# Varying an antibody Fv against a RelE/ParE family toxin

The target is a bacterial type II toxin-antitoxin system RelE/ParE family toxin.

Target sequence: MSWRVEVGRDAKKELARLPASAQKRVARAILSLEVDPCPSGCKKLRNRDGWRVRVGDYRILYFADKPARRINVGVIAHRKDIYRK

Starting heavy chain (HC) and light chain (LC), each numbered sequentially: VH: EVQLQESGPSLVKPSQTLSLTCSVTGDSLRDFIVSWIRKFPGNKLEYMGYIFGRILQHYHPSLKSRISITRDTSKNQHYLQLSSVTTEDTATYYCANDDFEYWGEGTLVTVSA VL: DIVLTQSPATLSVTPGDSVSLSCRASQSVNNYLHWYQQKSHESPRLLIKYASTSVSGIPSRFSGSGSGTDFTLSINSVETEDFGMYFCQQSSVSQVTFGGGTKLEIK

Folding the sequences together gives this model.
């Protein structure tokens, strides 16, 4: 059983803003959530539904809809910018 | 170890579509990203673009209206199409992985009447 | 587009010399700058990534330095197999660009 990842409109815009090298690493990590929606180092968000994973200096915030087997990536941000998102 | 190999015609007429294939062999091909780069006469390198599934894509702005990059995951093949070519598209075409650590051998494509 | 300007265009040296190749970016690329060697009839070969990080299998005589807009590739004691073209490449934005190259040739 596998999951299907969708990347939200805002997250796509943030992804396109990253350095080209970082875009590929982050995109690969996002796709890996289809195999394991909570990989090693995933953490539950404190005051909202969802999870985060770390990719270098970047954070990927996502929600796993278990009944639908879908993962919605809502935020991609540098760790220094996380308070602005 | 990953290996990439370009294939396709070496001669294309102006106004036609240039079609190239990059065949990828080796480990861990499921998430493999292939970028296309070309080298003009005079040693100028130009990054053409790439795709990664439905998640990520980029095309050179000057090529955006003429370029198509696709893949067939079942064959581990990636495709480049460049429409409406002119003699200015004469170049050696390379495919490479996402970190540019692995490059194909390159294929010279000449656009000539 | 971010323009990468390499200098000199040609560098003539004797094997055993130590040389430095320059790459300047039209705007900051932080450390997202990489160096390649391309010999005649060969594909580019990655030498240095992220300005100064070594690549496995590359001789230790190659090193990189710099950040922001000014970058240097250094070759300690040039060997005969080192002659060829050297390119810098930035990956700080989606439209990756390459420098015009420096030709390293025998004096």
């Amino acid at each position: 059983m596998s999951w299907r990842v969708e990347v939200g409109r805002d997250a796509k815009k943030e992804l396109a803003r990253l350095p080209a090298s970082a875009q590929k690493r982050v995109a690969r990590a996002i796709l890996s959530l289809e195999v394991d929606p909570c990989p090693s180092g995933c953490k539950k968000l404190r005051n909202r539904d969802g999870w985060r994973v770390r990719v270098g200096d970047y954070r990927i915030l996502y929600f796993a809809d278990k009944p639908a087997r879908r993962i919605n990536v809502g935020v991609i941000a540098h760790r220094k910018d996380i308070y602005r998102k | 170890e990953v290996q990439l190999q370009e294939s396709g015609p070496s001669l294309v007429k102006p106004s036609q579509t240039l079609s190239l294939t990059c065949s990828v062999t080796g480990d861990s091909l499921r998430d493999f990203i292939v970028s296309w780069i070309r080298k003009f006469p005079g040693n100028k390198l130009e990054y053409m673009g790439y795709i990664f599934g439905r998640i990520l894509q980029h095309y050179h702005p000057s090529l955006k209206s003429r370029i198509s990059i696709t893949r067939d995951t079942s064959k581990n093949q990636h495709y480049l199409q460049l429409s409406s070519v002119t003699t200015e598209d004469t170049a050696t075409y390379y495919c490479a992985n996402d970190d540019f650590e692995y490059w194909g051998e390159g294929t010279l494509v000449t656009v000539s009447a | 587009d971010i323009v990468l300007t390499q200098s000199p265009a040609t560098l003539s040296v004797t094997p055993g010399d130590s040389v430095s190749l320059s790459c300047r970016a039209s705007q900051s690329v932080n450390n997202y700058l990489h160096w390649y060697q391309q010999k005649s009839h060969e594909s580019p070969r990655l030498l240095i990534k992220y300005a100064s990080t070594s690549v496995s299998g590359i001789p230790s005589r190659f090193s990189g330095s710099g950040s922001g807009t000014d970058f240097t590739l250094s070759i300690n004691s040039v060997e005969t197999e080192d002659f060829g073209m050297y390119f810098c490449q930035q990956s700080s934005v989606s439209q990756v660009t390459f420098g015009g190259g420096t030709k390293l040739e025998i004096k």

All structures and outcomes here come from computation, and none has been measured by experiment.

## 1. LC Y32W/Y50T

Is the LC Y32W/Y50T variant predicted to bind more tightly or more loosely than its parent, the starting design?

More loosely, and it cannot be placed reliably on the target. In the parent, LC Y32 rests against target P19, while LC Y50 only grazes target S21 and R25. Tryptophan may be too bulky beside the proline, but the two swaps cannot be judged separately.

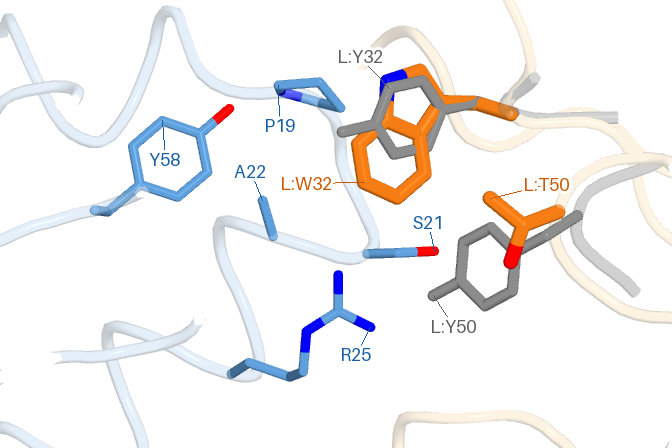
LC Y32W/Y50T near target P19, S21 and R25, with old side chains in gray, new ones in orange and target residues in blue. In every panel, a dashed line is a polar contact in that particular model; the description keeps to bonds found in a majority of the models.

## 2. LC V93T

Does LC V93T enhance predicted affinity over the parent?

No, it greatly diminishes it, leaving no dependable binding mode. LC V93, in CDR-L3, only brushes target P19 and A20, so its contacts do not explain the loss. Threonine has a similar shape, but its hydroxyl might disturb the loop.

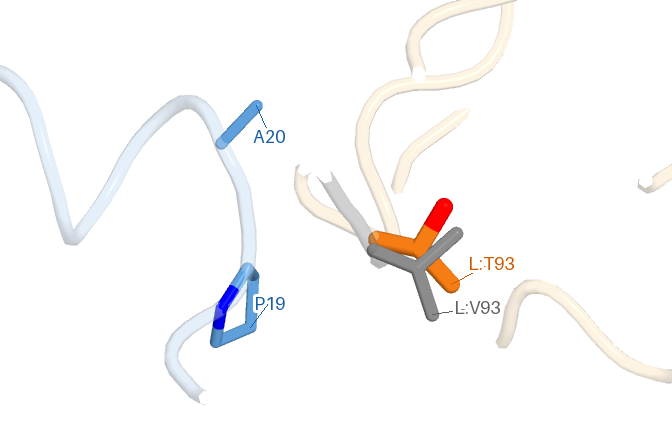
LC V93T beside target P19 and A20.

## 3. LC S94D

Weaker or stronger in the prediction: the binder with LC S94D?

Much weaker, with its position on the target uncertain. LC S94 hydrogen-bonds to target Q23 and the backbone of target A16. Aspartate adds a charge and normally cannot donate a hydrogen bond, which probably makes it a poor substitute here.

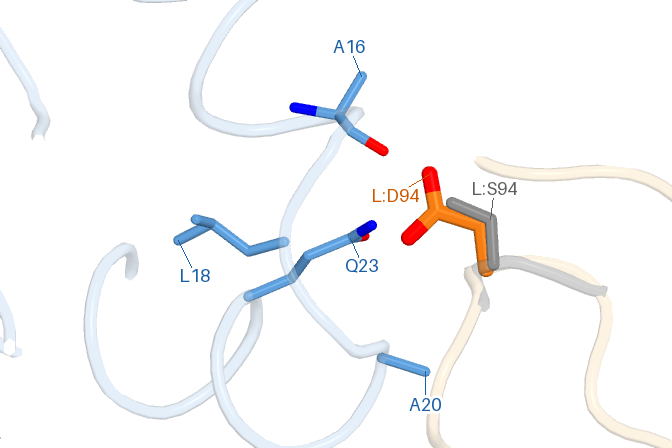
LC S94D laid onto the parent's pose, near target A16, L18, A20 and Q23.

## 4. HC D98S

Should we expect HC D98S to tighten or loosen binding?

It is expected to loosen it greatly, and no trustworthy complex emerges. HC D98, in CDR-H3, forms a salt bridge with target R28, lies against target K24 and hydrogen-bonds to that lysine through its own backbone. Neutral serine cannot form the salt bridge, a likely cost on this basic stretch of helix.

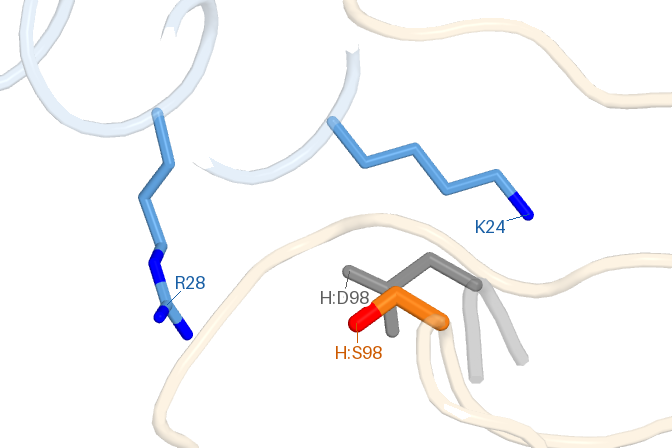
HC D98S beside target K24 and R28.

## 5. LC S91G/V93L

Does the LC S91G/V93L variant show enhanced computed affinity?

No, it is sharply diminished, and the binding geometry is unresolved. LC S91 makes a backbone-to-backbone hydrogen bond with target A20, and LC V93 sits at the fringe of the interface. Glycine could keep that bond in principle, so added flexibility or the larger leucine may be unsettling CDR-L3.

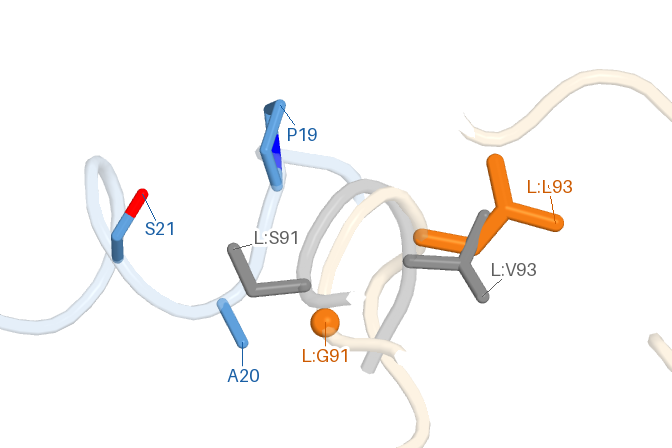
LC S91G/V93L near target P19, A20 and S21.

## 6. HC F52K

Is the binder with HC F52K modelled as weaker or stronger?

Far weaker, with no convincing placement. HC F52, in CDR-H2, covers target A27, R28 and L31 on the helix. Lysine would bring a positive charge to a largely nonpolar patch next to an arginine, a plausible mismatch.

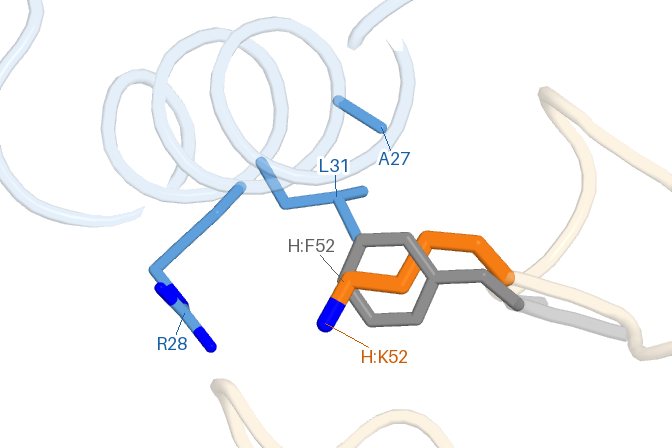
HC F52K at target A27, R28 and L31.

## 7. HC R54H with LC V96Q

Is HC R54H with LC V96Q predicted to hold the target more tightly or more loosely?

More tightly, and this variant becomes the parent. HC R54 has a salt bridge with target E34 but also lies close to the like charge of target R4. Histidine gives up both, while still leaning on R4 and hydrogen-bonding to the backbone of target V5. LC Q96 settles against target A20, which valine hardly reaches.

Nearby, LC S91 gains a backbone hydrogen bond with target S21, and LC S94 loses its bond to target A16. Reduced repulsion and closer packing could each contribute to the gain.

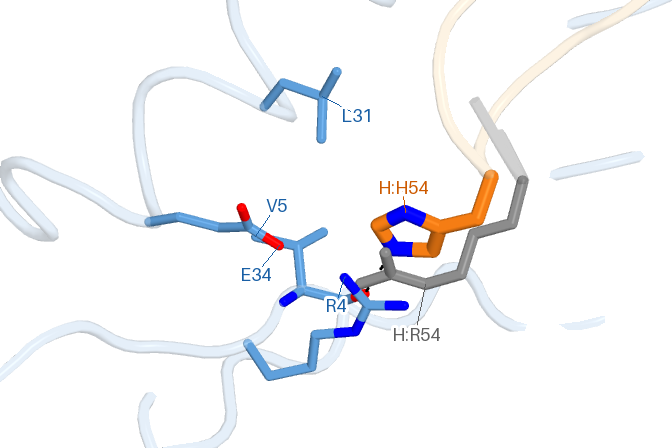
HC R54H near target R4, V5, L31 and E34.

## 8. HC F52V

Does HC F52V enhance predicted affinity over the new parent?

Yes, greatly, and the swap is carried forward. Phenylalanine contacts target A27, R28 and L31, whereas valine here contacts only A27, so the contacts alone do not account for the gain. Given the lysine result, the site seems to suit a compact nonpolar side chain, perhaps because it lets CDR-H2 seat more comfortably.

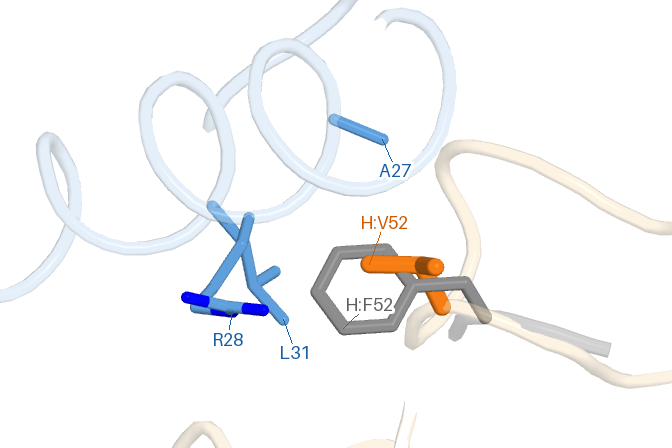
HC F52V at target A27, R28 and L31.

## 9. HC I33T/G53D

Weaker or stronger, as computed: the binder with HC I33T/G53D?

Stronger, so both swaps join the parent. In CDR-H1, HC I33 lies against target K24 and R28, and threonine keeps only the R28 contact. HC D53 packs against target L31, which glycine scarcely touches. HC V52 also picks up target R28, while LC S91 loses its bond to target S21. Better packing along the helix may help, though neither swap is tested alone.

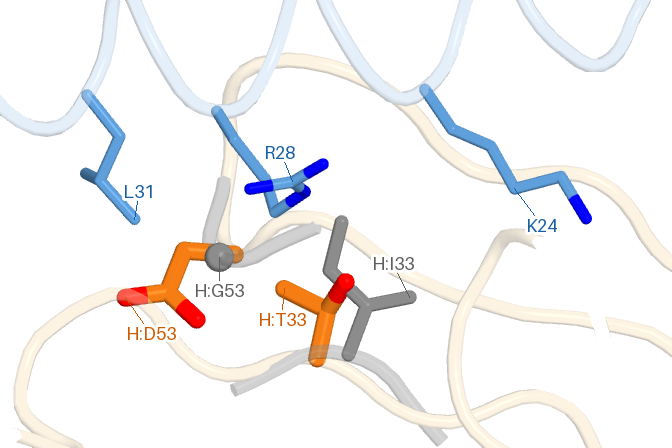
HC I33T/G53D near target K24, R28 and L31.

## 10. HC I55S/D98T

Would you expect the HC I55S/D98T variant to bind more tightly or more loosely?

Far more loosely, according to the prediction, which finds no reliable arrangement. HC I55 nestles among target V7, A27, I30 and L31, where strand meets helix, and serine is probably too small and polar to replace it. Threonine at HC 98 also removes the charge that pairs with target R28. Either change could be costly.

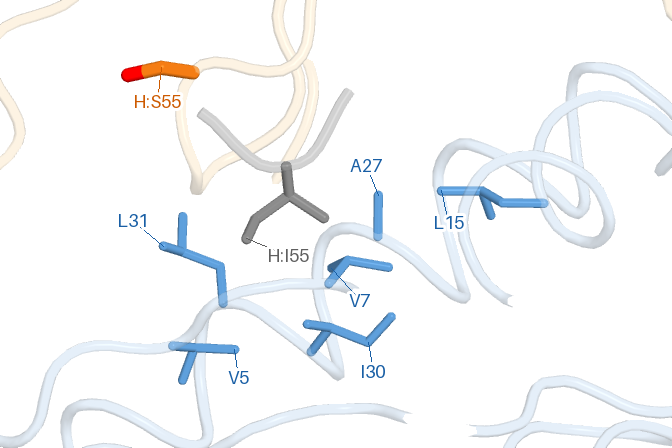
HC I55S laid onto the parent's pose, among target V7, A27, I30 and L31.

## 11. HC Y50L

Does HC Y50L show enhanced affinity in the model?

No, it is comparable, and the parent keeps its tyrosine. Leucine preserves the packing against target K24 but loses the hydrogen bond to target Q23. Elsewhere, LC S91 regains a bond to target S21 and HC T33 loses its packing against target R28. The tyrosine's hydrogen bond appears dispensable, or its loss is offset.

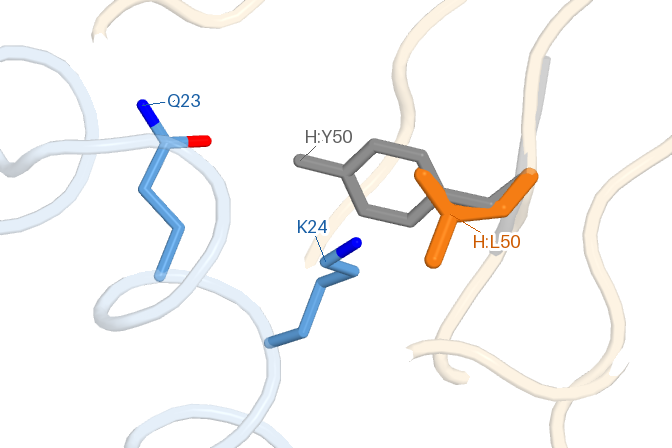
HC Y50L beside target Q23 and K24.

## 12. HC S35Y with LC Q96Y

Is predicted binding weaker or stronger with HC S35Y and LC Q96Y?

Weaker. HC Y35 hydrogen-bonds to target K24, which the parent's serine only skims, but LC Y96 gives up the packing against target A20 and just grazes K24.

Other contacts shift too. Salt bridges link HC R30 to target E34 and HC D98 to target K24, and HC T33 trades packing for a hydrogen bond with target R28. HC D98 loses its backbone bond to K24, and LC Y32 leaves target P19. The added rings may crowd the interface enough to outweigh the new polar contacts.

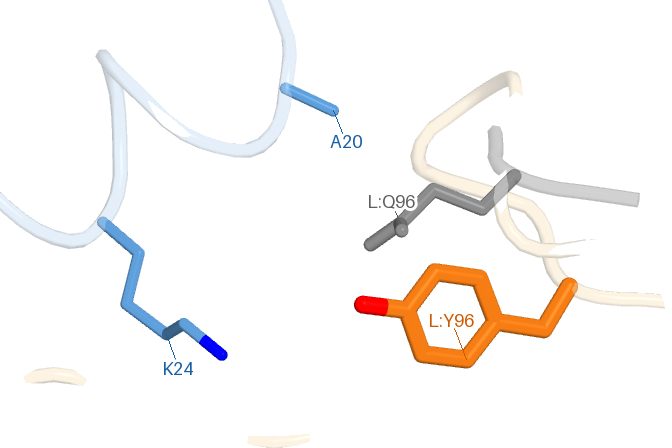
LC Q96Y near target A20 and K24.

## 13. HC I55L

Does the prediction have HC I55L binding more tightly or more loosely than the parent?

Much more loosely. Leucine still meets target I30 and L31 but loses target V7 and A27. The two side chains match in size and differ in branching, so this hydrophobic site appears to select for shape.

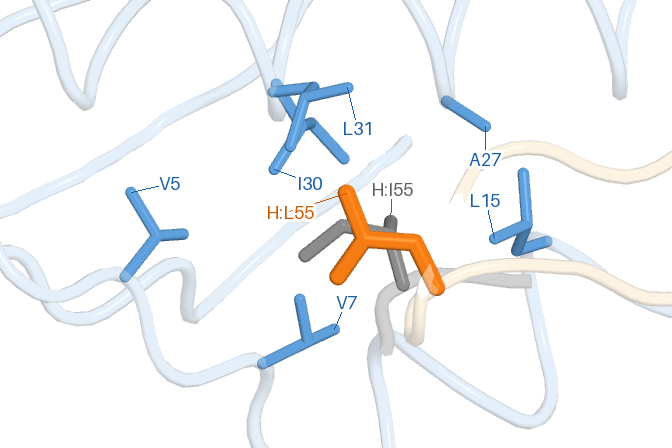
HC I55L among target V7, A27, I30 and L31.

## 14. LC S91R/Q96D

Is affinity expected to be enhanced by LC S91R/Q96D?

No, it is heavily diminished, and the binder adopts a different pose. Both positions lose their contacts with target A20. LC R91 instead forms a salt bridge with target D10 near the like charge of target R9, while LC D96 packs and forms a salt bridge with R9. These pairings apparently cannot replace the original fit.

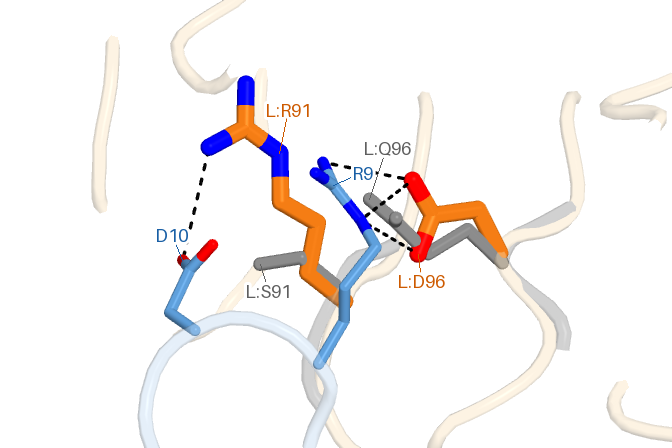
LC S91R/Q96D near target R9 and D10, with the parent laid onto the new pose.

## 15. LC Y32F/Y50G

Weaker or stronger in the model: the binder with LC Y32F/Y50G?

Neither, and the parent is retained. LC F32 rests on target P19 as tyrosine does. LC Y50 makes only glancing contact with target S21, and glycine has no lasting contact. The hydroxyl at LC 32 and the ring at LC 50 both seem expendable in this parent.

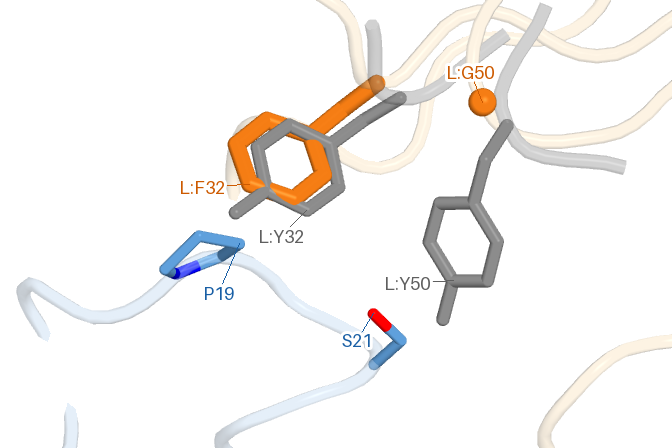
LC Y32F/Y50G near target P19 and S21.

## The resulting design

The best design is variant 9, carrying HC I33T/F52V/G53D/R54H and LC V96Q. Its interface is modelled with confidence, and it is predicted to bind far better than the starting design.

Its sequence is: VH: EVQLQESGPSLVKPSQTLSLTCSVTGDSLRDFTVSWIRKFPGNKLEYMGYIVDHILQHYHPSLKSRISITRDTSKNQHYLQLSSVTTEDTATYYCANDDFEYWGEGTLVTVSA VL: DIVLTQSPATLSVTPGDSVSLSCRASQSVNNYLHWYQQKSHESPRLLIKYASTSVSGIPSRFSGSGSGTDFTLSINSVETEDFGMYFCQQSSVSQQTFGGGTKLEIK

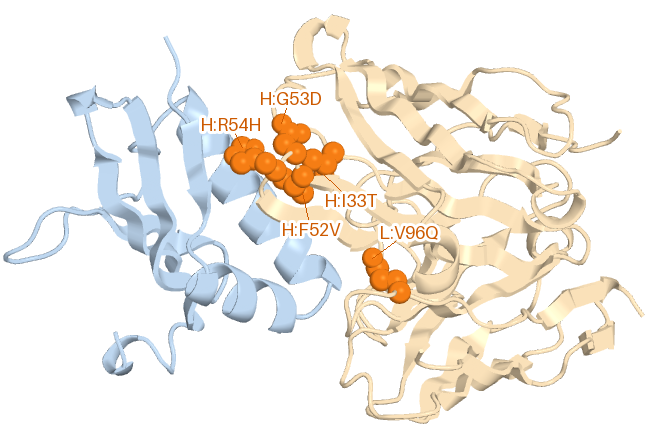
The whole final complex, with the target in pale blue, the binder in pale orange and side chains that differ from the start as orange spheres.

## What this target wants from a binder

The predictions favor a closely fitted CDR-H2 against the target's helix and adjoining strand. They prefer compact valine at HC 52 and isoleucine at HC 55, with HC L56 covering target L15, Q23 and A27. They also favor aspartate at HC 98, facing target K24 and R28. HC H54 beside target R4 and the pair HC T33/D53 belong to improved variants, though their individual contributions are unknown.

On the light chain, the favored arrangement keeps S94 bonded to target Q23, S91 and Q96 at target A20, valine at 93, and tyrosine or phenylalanine at 32 against target P19. Position 50 on either chain appears to allow some latitude.

The predictions disfavor lysine at HC 52, even a conservative leucine at HC 55, loss of the HC 98 charge, charged swaps at the CDR-L3 positions tried, and paired tyrosines at HC 35 and LC 96.